# Mutating an antibody Fv against lactoylglutathione lyase

The target is lactoylglutathione lyase from Pseudomonadota.

Target sequence (residues cited without a prefix): METNSDKPRVLSYGHALFMVEDLEKSVKFYTEKLGFVVRPAKPLADGRTFAAFEQGIALVAGRKPDHRQIDHVAFEVNDVRAMRDRLKKDGVPFFTDLHDGPYGLTIYIADLDGLKVELYQPGLKAEAASI

Starting Fv (heavy chain H: and light chain L:, each numbered sequentially): VH: EVQLVQSGAEVKKPGASVKVSCKASGYTFTFSSMHWVRQAPGQGLEWIGYISGRSGTATYRRKFQGRVTMTADTSTSTVYMELSSLRSEDTAVYYCARVDDGGGEFPFDYWGQGTLVTVSS VL: DVQVTQSPSSLSASVGDRVTITCRSSQSSKEGNEIILMSWYLHKPGKAPQLLIYENSNRASGVPDRFSGSGSGTDFTLTISSLQPEDFATYYCQQFVIMTYTFGQGTKVEIK

The two are predicted to dock like this:
Amino acid sequence: METNSDKPRVLSYGHALFMVEDLEKSVKFYTEKLGFVVRPAKPLADGRTFAAFEQGIALVAGRKPDHRQIDHVAFEVNDVRAMRDRLKKDGVPFFTDLHDGPYGLTIYIADLDGLKVELYQPGLKAEAASI
Amino acid sequence: EVQLVQSGAEVKKPGASVKVSCKASGYTFTFSSMHWVRQAPGQGLEWIGYISGRSGTATYRRKFQGRVTMTADTSTSTVYMELSSLRSEDTAVYYCARVDDGGGEFPFDYWGQGTLVTVSS
Amino acid sequence: DVQVTQSPSSLSASVGDRVTITCRSSQSSKEGNEIILMSWYLHKPGKAPQLLIYENSNRASGVPDRFSGSGSGTDFTLTISSLQPEDFATYYCQQFVIMTYTFGQGTKVEIK
Repeated sequence: METNSDKPRVLSYGHALFMVEDLEKSVKFYTEKLGFVVRPAKPLADGRTFAAFEQGIALVAGRKPDHRQIDHVAFEVNDVRAMRDRLKKDGVPFFTDLHDGPYGLTIYIADLDGLKVELYQPGLKAEAASI
Repeated sequence: EVQLVQSGAEVKKPGASVKVSCKASGYTFTFSSMHWVRQAPGQGLEWIGYISGRSGTATYRRKFQGRVTMTADTSTSTVYMELSSLRSEDTAVYYCARVDDGGGEFPFDYWGQGTLVTVSS
Repeated sequence: DVQVTQSPSSLSASVGDRVTITCRSSQSSKEGNEIILMSWYLHKPGKAPQLLIYENSNRASGVPDRFSGSGSGTDFTLTISSLQPEDFATYYCQQFVIMTYTFGQGTKVEIK
């Protein structure tokens, strides 16, 4: 086995955030029709209540029906700084550079279809900077 | 409901410092960053920088480097912006504004009411 | 620092008119892996700015359908399809690129 633990890579699925029109109705759909289990959650960061499920998705209200239904997907990486450097070198489009997200040091990139992909590393924080 | 409540107006002399507070409520403070934007009389909006609610790490626009310091107190969900070595051109309304980084969207979605800082001799 | 040029600086229009405001980024498209996201704000005297459009074309919650945003790359437009008396305000675009925020100079819209 080559030293894959030393290369930047995705370790695990984090979550997918779905934008929904009516949070309460959507929670009922997932729990009652699909058997999803709601995690206890505090109010959303944007002042809207959200629901996170044990099955690895979260819902947030406020989207119009004609807009994109998935805001982003998120993955934990082993080394977000090294991942950032490799992805920059490979010409991958970025929405953000390194910043502090709610789950750690974070970047957002675009896949080939423009989907936001969040990559984060827990236990790290950005350094103070000037820009 | 999301609310950002700022401290009251300040009058300062050139060379002094001012510290403006912004108390957040109605959302999970550590899921967002807090930004500061000012508007001098007769001028447009000017972004100053931001601080992470999770880590307390700040980033400043280069123009303000060395004069601005932002801190956060997660136990009170309050952000502070201190601007030192004040000049008359620092007279402005200072706003705090939220970015919901946890939502993957980066506009300023909620704003404080503004704090007028007047610098005069 | 990246600059954003907003035009016009001011305009006068009648109720019912179509109003178009543009922003152009000075950022080079040569760095094609940095995505420009444009937001638009309404600012009335004595009030905090209000978000209208984010990510180039998405209307914020509660914003009337007469407001629309368009554009990509370095050129972006806010359109008010039928100007209303309450739309008297100064409008700002705000560019987001790689954790950096830059406002346009503003457009004051006056009702005739």

Nothing here is measured experimentally; all structures and binding effects are computational predictions.

## 1. L:I98→E

Mutating L:I98 in CDR-L3 to glutamate leaves predicted binding about the same. The isoleucine rests against target residues F94, T96 and D97, whereas glutamate finds no lasting partner. Elsewhere, H:F31 meets R48, H:D100 hydrogen-bonds to T49 and L:N58 reaches H67, while the backbone of H:D101 loses its hydrogen bond to Y108. These gains and losses may cancel. The starting Fv remains the parent, the design that receives the next mutation.

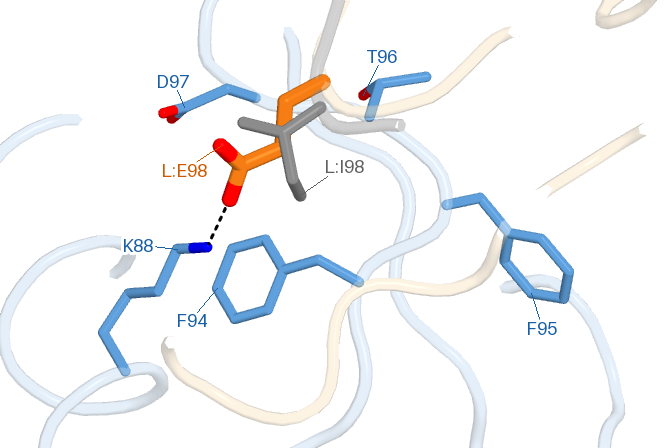
L:I98→E, with the old side chain in gray, the new one in orange and target residues K88 and F94 to D97 in blue. In every panel, a dashed line is a polar contact in that particular model; only those that persist from model to model count as bonds in the text.

## 2. L:I35→P

With L:I35→P in CDR-L1, the candidate is predicted to bind far more weakly. Isoleucine lies against P93, F94 and F95, and its backbone hydrogen-bonds to that of F94. The mutant cannot be placed reliably on the target, so its contacts are unknown. Proline lacks an amide hydrogen and restricts the backbone, which could disrupt both the pairing and the packing. The parent keeps isoleucine.

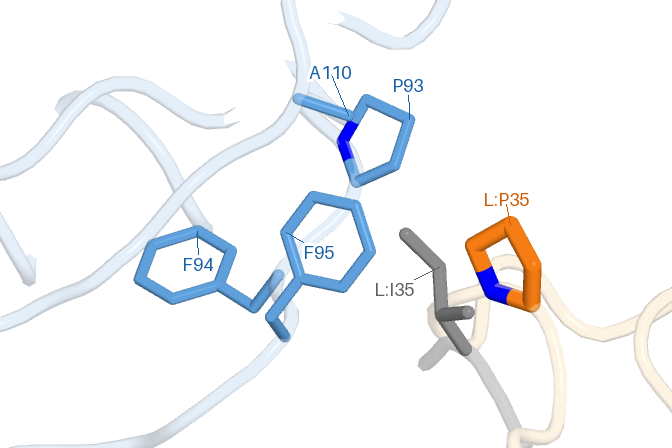
L:I35→P laid onto the parent's pose, beside target P93, F94, F95 and A110.

## 3. H:T57→S

Predicted binding is essentially unchanged by H:T57→S in CDR-H2. Threonine hydrogen-bonds to target D100 and to the backbone of A126, on which it also rests. Serine keeps a hydroxyl but only grazes D100, K125 and A126, while L:N58 picks up H67. The threonine's bonds seem dispensable, perhaps because H:R54 and H:S55 also hold D100. The mutation is not kept.

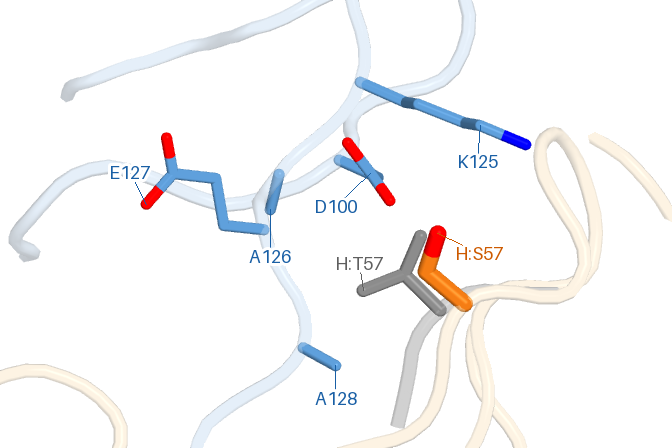
H:T57→S near target D100 and K125 to A128.

## 4. H:F31→W

The CDR-H1 mutation H:F31→W gives a predicted binder on a par with the parent. Tryptophan preserves the phenylalanine's contacts with P102 and Y103 and extends to F50, while the H:D101 bond to Y108 disappears. The larger aromatic surface brings no evident net benefit, and phenylalanine stays.

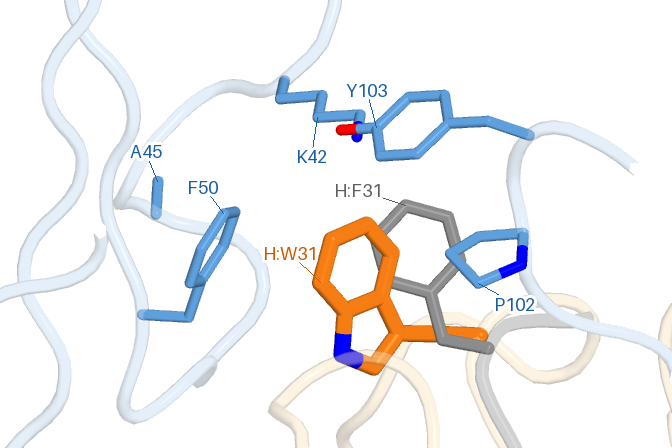
H:F31→W among target K42, A45, F50, P102 and Y103.

## 5. L:N33→Y

L:N33→Y, in CDR-L1, is predicted neither to boost nor to diminish binding appreciably. Asparagine pairs with F94 through a hydrogen bond between their backbones. Tyrosine retains it and also lays its side chain against G91, though a glycine presumably offers the ring little surface. The parent is unchanged.

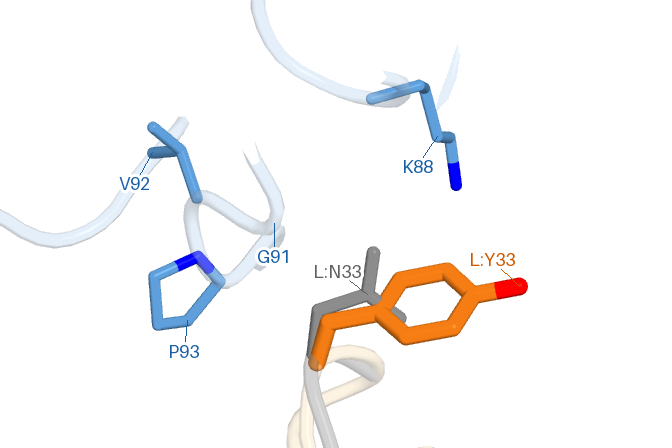
L:N33→Y beside target K88, G91, V92 and P93.

## 6. L:N33→S

A candidate carrying L:N33→S is predicted to bind about as tightly as the parent. The backbone bond to F94 survives, although H:D101 releases Y108. Since serine, asparagine and tyrosine fare alike, this position probably works mainly through its backbone. Asparagine is retained.

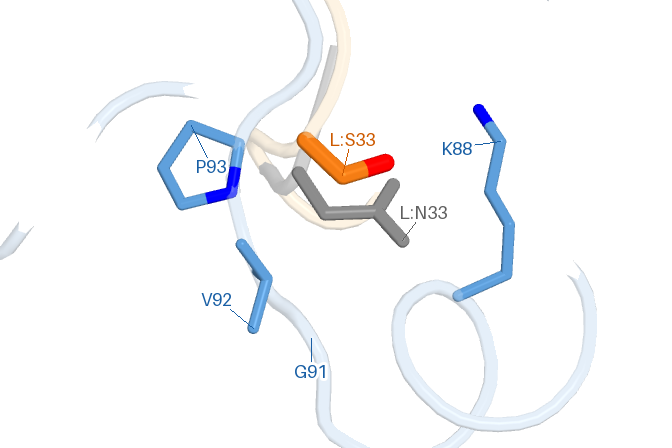
L:N33→S with target K88 and G91 to P93.

## 7. H:T57→M

H:T57→M in CDR-H2 makes little difference to predicted binding. Methionine gives up the threonine's hydrogen bonds to target D100 and A126 and instead stretches along K125, E127 and A128. The H:D101 bond to Y108 is also lost. Taken with the serine candidate, this suggests that the position tolerates varied size and polarity. The parent stands.

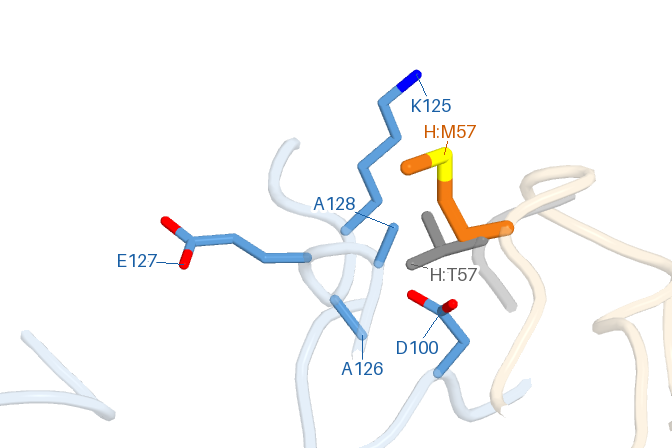
H:T57→M alongside target D100 and K125 to A128.

## 8. L:G32→N

L:G32→N in CDR-L1 is predicted to boost binding. Glycine has no consistent contact, and asparagine merely brushes K88, which hardly explains the gain. Next door, however, L:N33 now hydrogen-bonds to the G91 backbone and leans on P93. L:N58 also meets H67, while H:D101 loses Y108. Replacing a flexible glycine may settle the loop in a shape that suits its neighbor. This candidate becomes the parent.

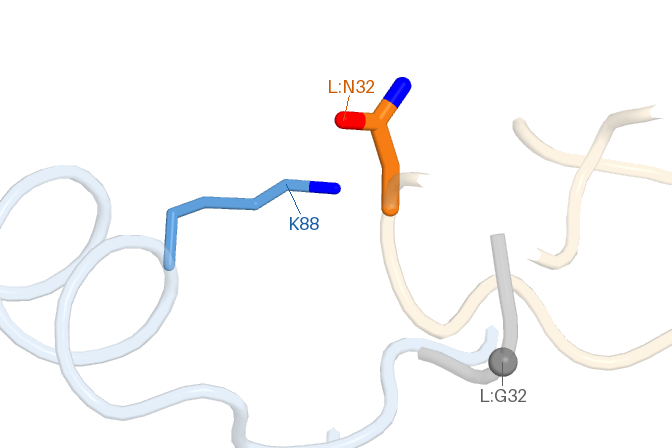
L:G32→N near target K88, with the previous binder laid onto the new pose.

## 9. H:T28→L

Against the new parent, H:T28→L in CDR-H1 shows no clear change in predicted binding. Threonine only skims D46, while the longer leucine lies against R48. L:N33 meanwhile shifts its packing from P93 to G91. A nonpolar contact with a flexible, charged side chain may be worth little, and the mutation is set aside.

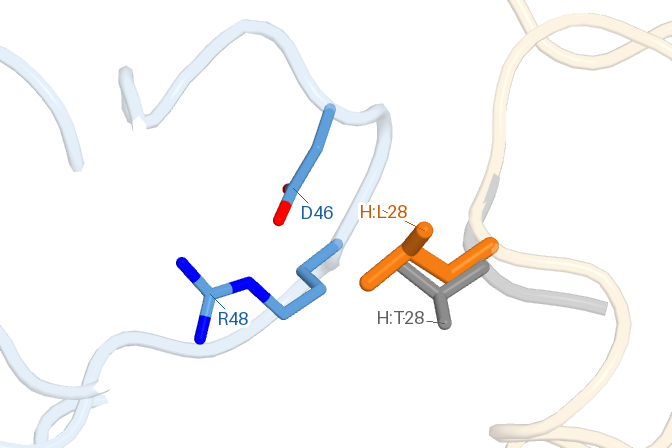
H:T28→L next to target D46 and R48.

## 10. L:I98→P

Predicted binding holds roughly level with L:I98→P in CDR-L3. Proline keeps the contacts with T96 and D97 and exchanges F94 for F95. L:M99 gains D97, but L:E34 also approaches that like-charged residue. H:R62 loses its backbone bond to I131, and L:N33 moves from P93 to G91. With both glutamate and proline tolerated, L:I98 appears to contribute little that is specific. The parent is unchanged.

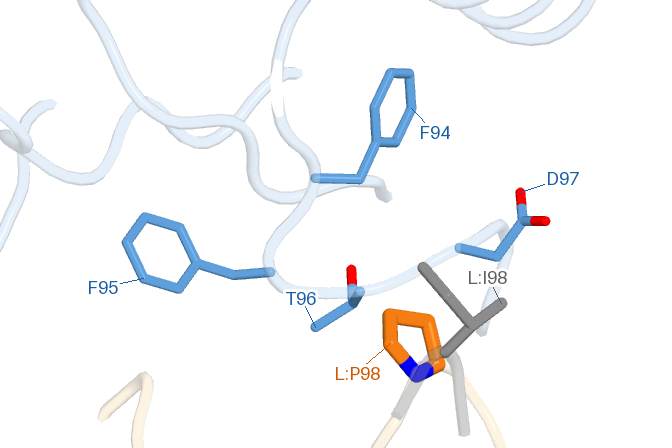
L:I98→P against target F94, F95, T96 and D97.

## 11. H:E105→Q

The CDR-H3 mutation H:E105→Q yields a better predicted binder. In the parent, glutamate forms a salt bridge with R48 but sits close to the negative D71. Glutamine, similar in size and neutral, gives up the bridge and hydrogen-bonds to D71. Turning repulsion into a bond plausibly outweighs that loss. Elsewhere, L:N58 loses a hydrogen bond to H67, and L:N33 trades P93 for G91. The mutation joins L:G32→N in the parent.

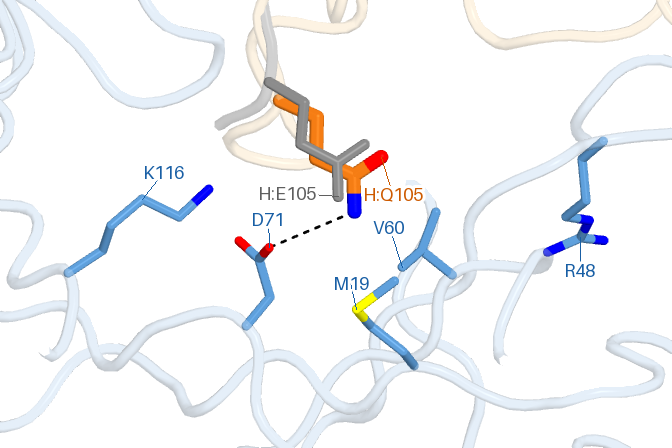
H:E105→Q surrounded by target M19, R48, V60, D71 and K116.

## 12. H:F31→D

After H:F31→D in CDR-H1, predicted binding is comparable to the parent's. Phenylalanine here contacts F50 and P102, whereas aspartate makes no persistent contact. H:R54 also loses its bond to the target's G104 backbone, and H:S55 its packing against target D100. The contacts do not explain why these losses cost so little, but neither enlarging nor removing the ring seems to matter much. Phenylalanine is kept.

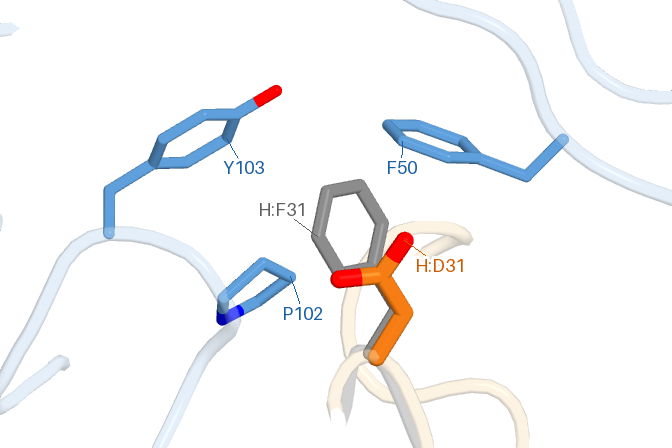
H:F31→D near target F50, P102 and Y103.

## 13. H:G102→R

With H:G102→R in CDR-H3, the Fv is predicted to bind more tightly. Glycine scarcely reaches F50 and P102, while arginine lies against both, and H:F31 gives up F50. No salt bridge appears for the arginine in this model, so the gain more likely comes from its long side chain covering these nonpolar rings. The mutation is carried forward.

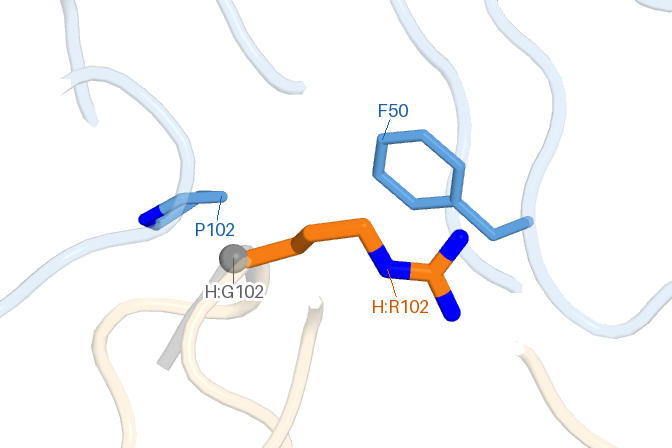
H:G102→R beside target F50 and P102.

## 14. L:N58→Y

Predicted binding is stronger with L:N58→Y in CDR-L2. Asparagine contacts only H67. Tyrosine nestles against M19, H67 and R68, and hydrogen-bonds to both the backbone and the side chain of R68. A broad ring with a hydroxyl seems well suited to this mixed nonpolar and polar patch.

Shifts in the heavy chain may also matter. H:R102 forms a salt bridge with D46, which now touches H:Y27 but also lies near the like-charged H:D100, and H:F106 loses contact with target H99. This candidate becomes the parent.

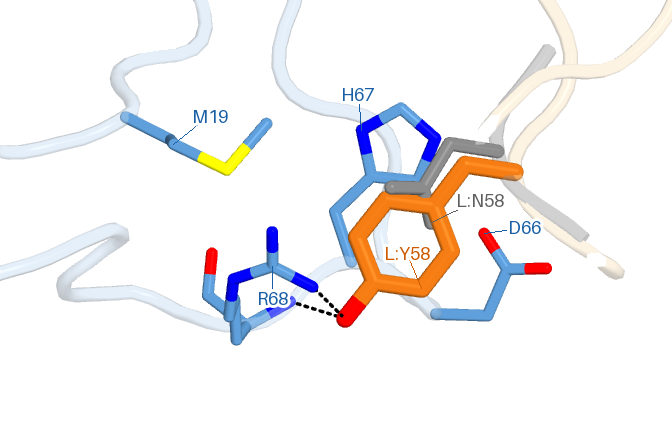
L:N58→Y with target M19, D66, H67 and R68.

## 15. L:F96→R

L:F96→R in CDR-L3 produces neither a clearly better nor a poorer predicted binder. The phenylalanine's packing against T96 gives way to a hydrogen bond from arginine to the F95 backbone, and H:F31 gains L44. The exchange appears roughly even, and the mutation is not adopted.

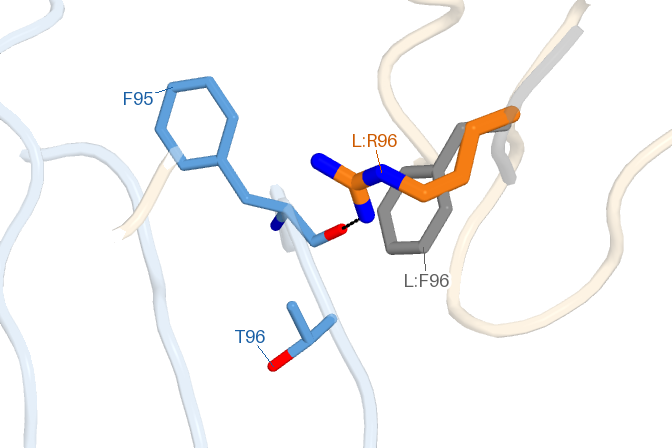
L:F96→R next to target F95 and T96.

## The final design and what the predictions favor

The best design carries L:G32→N/H:E105→Q/H:G102→R/L:N58→Y. It is predicted to bind far more tightly than the starting Fv, and its interface is modelled with confidence.

Final sequences: VH: EVQLVQSGAEVKKPGASVKVSCKASGYTFTFSSMHWVRQAPGQGLEWIGYISGRSGTATYRRKFQGRVTMTADTSTSTVYMELSSLRSEDTAVYYCARVDDRGGQFPFDYWGQGTLVTVSS VL: DVQVTQSPSSLSASVGDRVTITCRSSQSSKENNEIILMSWYLHKPGKAPQLLIYENSYRASGVPDRFSGSGSGTDFTLTISSLQPEDFATYYCQQFVIMTYTFGQGTKVEIK

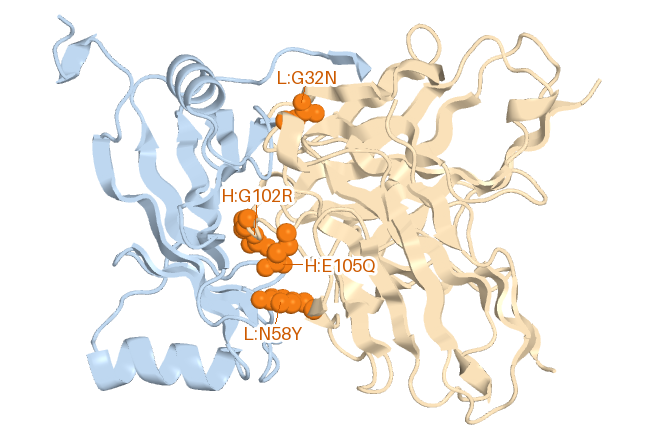
The whole final complex, with the target in pale blue, the binder in pale orange and side chains that differ from the start as orange spheres.

The predictions favor keeping L:I35, whose nonpolar side chain covers P93 to F95 while its backbone pairs with F94. Nearby, asparagine is preferred to glycine at L:32, possibly for loop shape. In CDR-H3, they favor a neutral hydrogen-bonding amide at H:105 facing D71, and a long side chain at H:102, where arginine covers F50 and P102 and can also reach D46. At L:58, they favor an aromatic ring with a hydroxyl against M19, H67 and R68.

Other contacts appear in both the starting and final models, although no mutation tests them. H:R54 and H:S55 hold target D100, L:E34 pairs with K88, H:F106 rests on T96 and Y108, and the H:Y60 backbone bonds to A129 and I131.

The predictions argue against proline at L:35 and a negative charge at H:105. The substitutions tried at H:28, H:31, H:57, L:33, L:96 and L:98 change predicted binding little, even when they add contacts. The gains come instead from replacing lightly engaged residues at particular sites and from relieving a charge mismatch, with the backbone pairing to F94 left intact.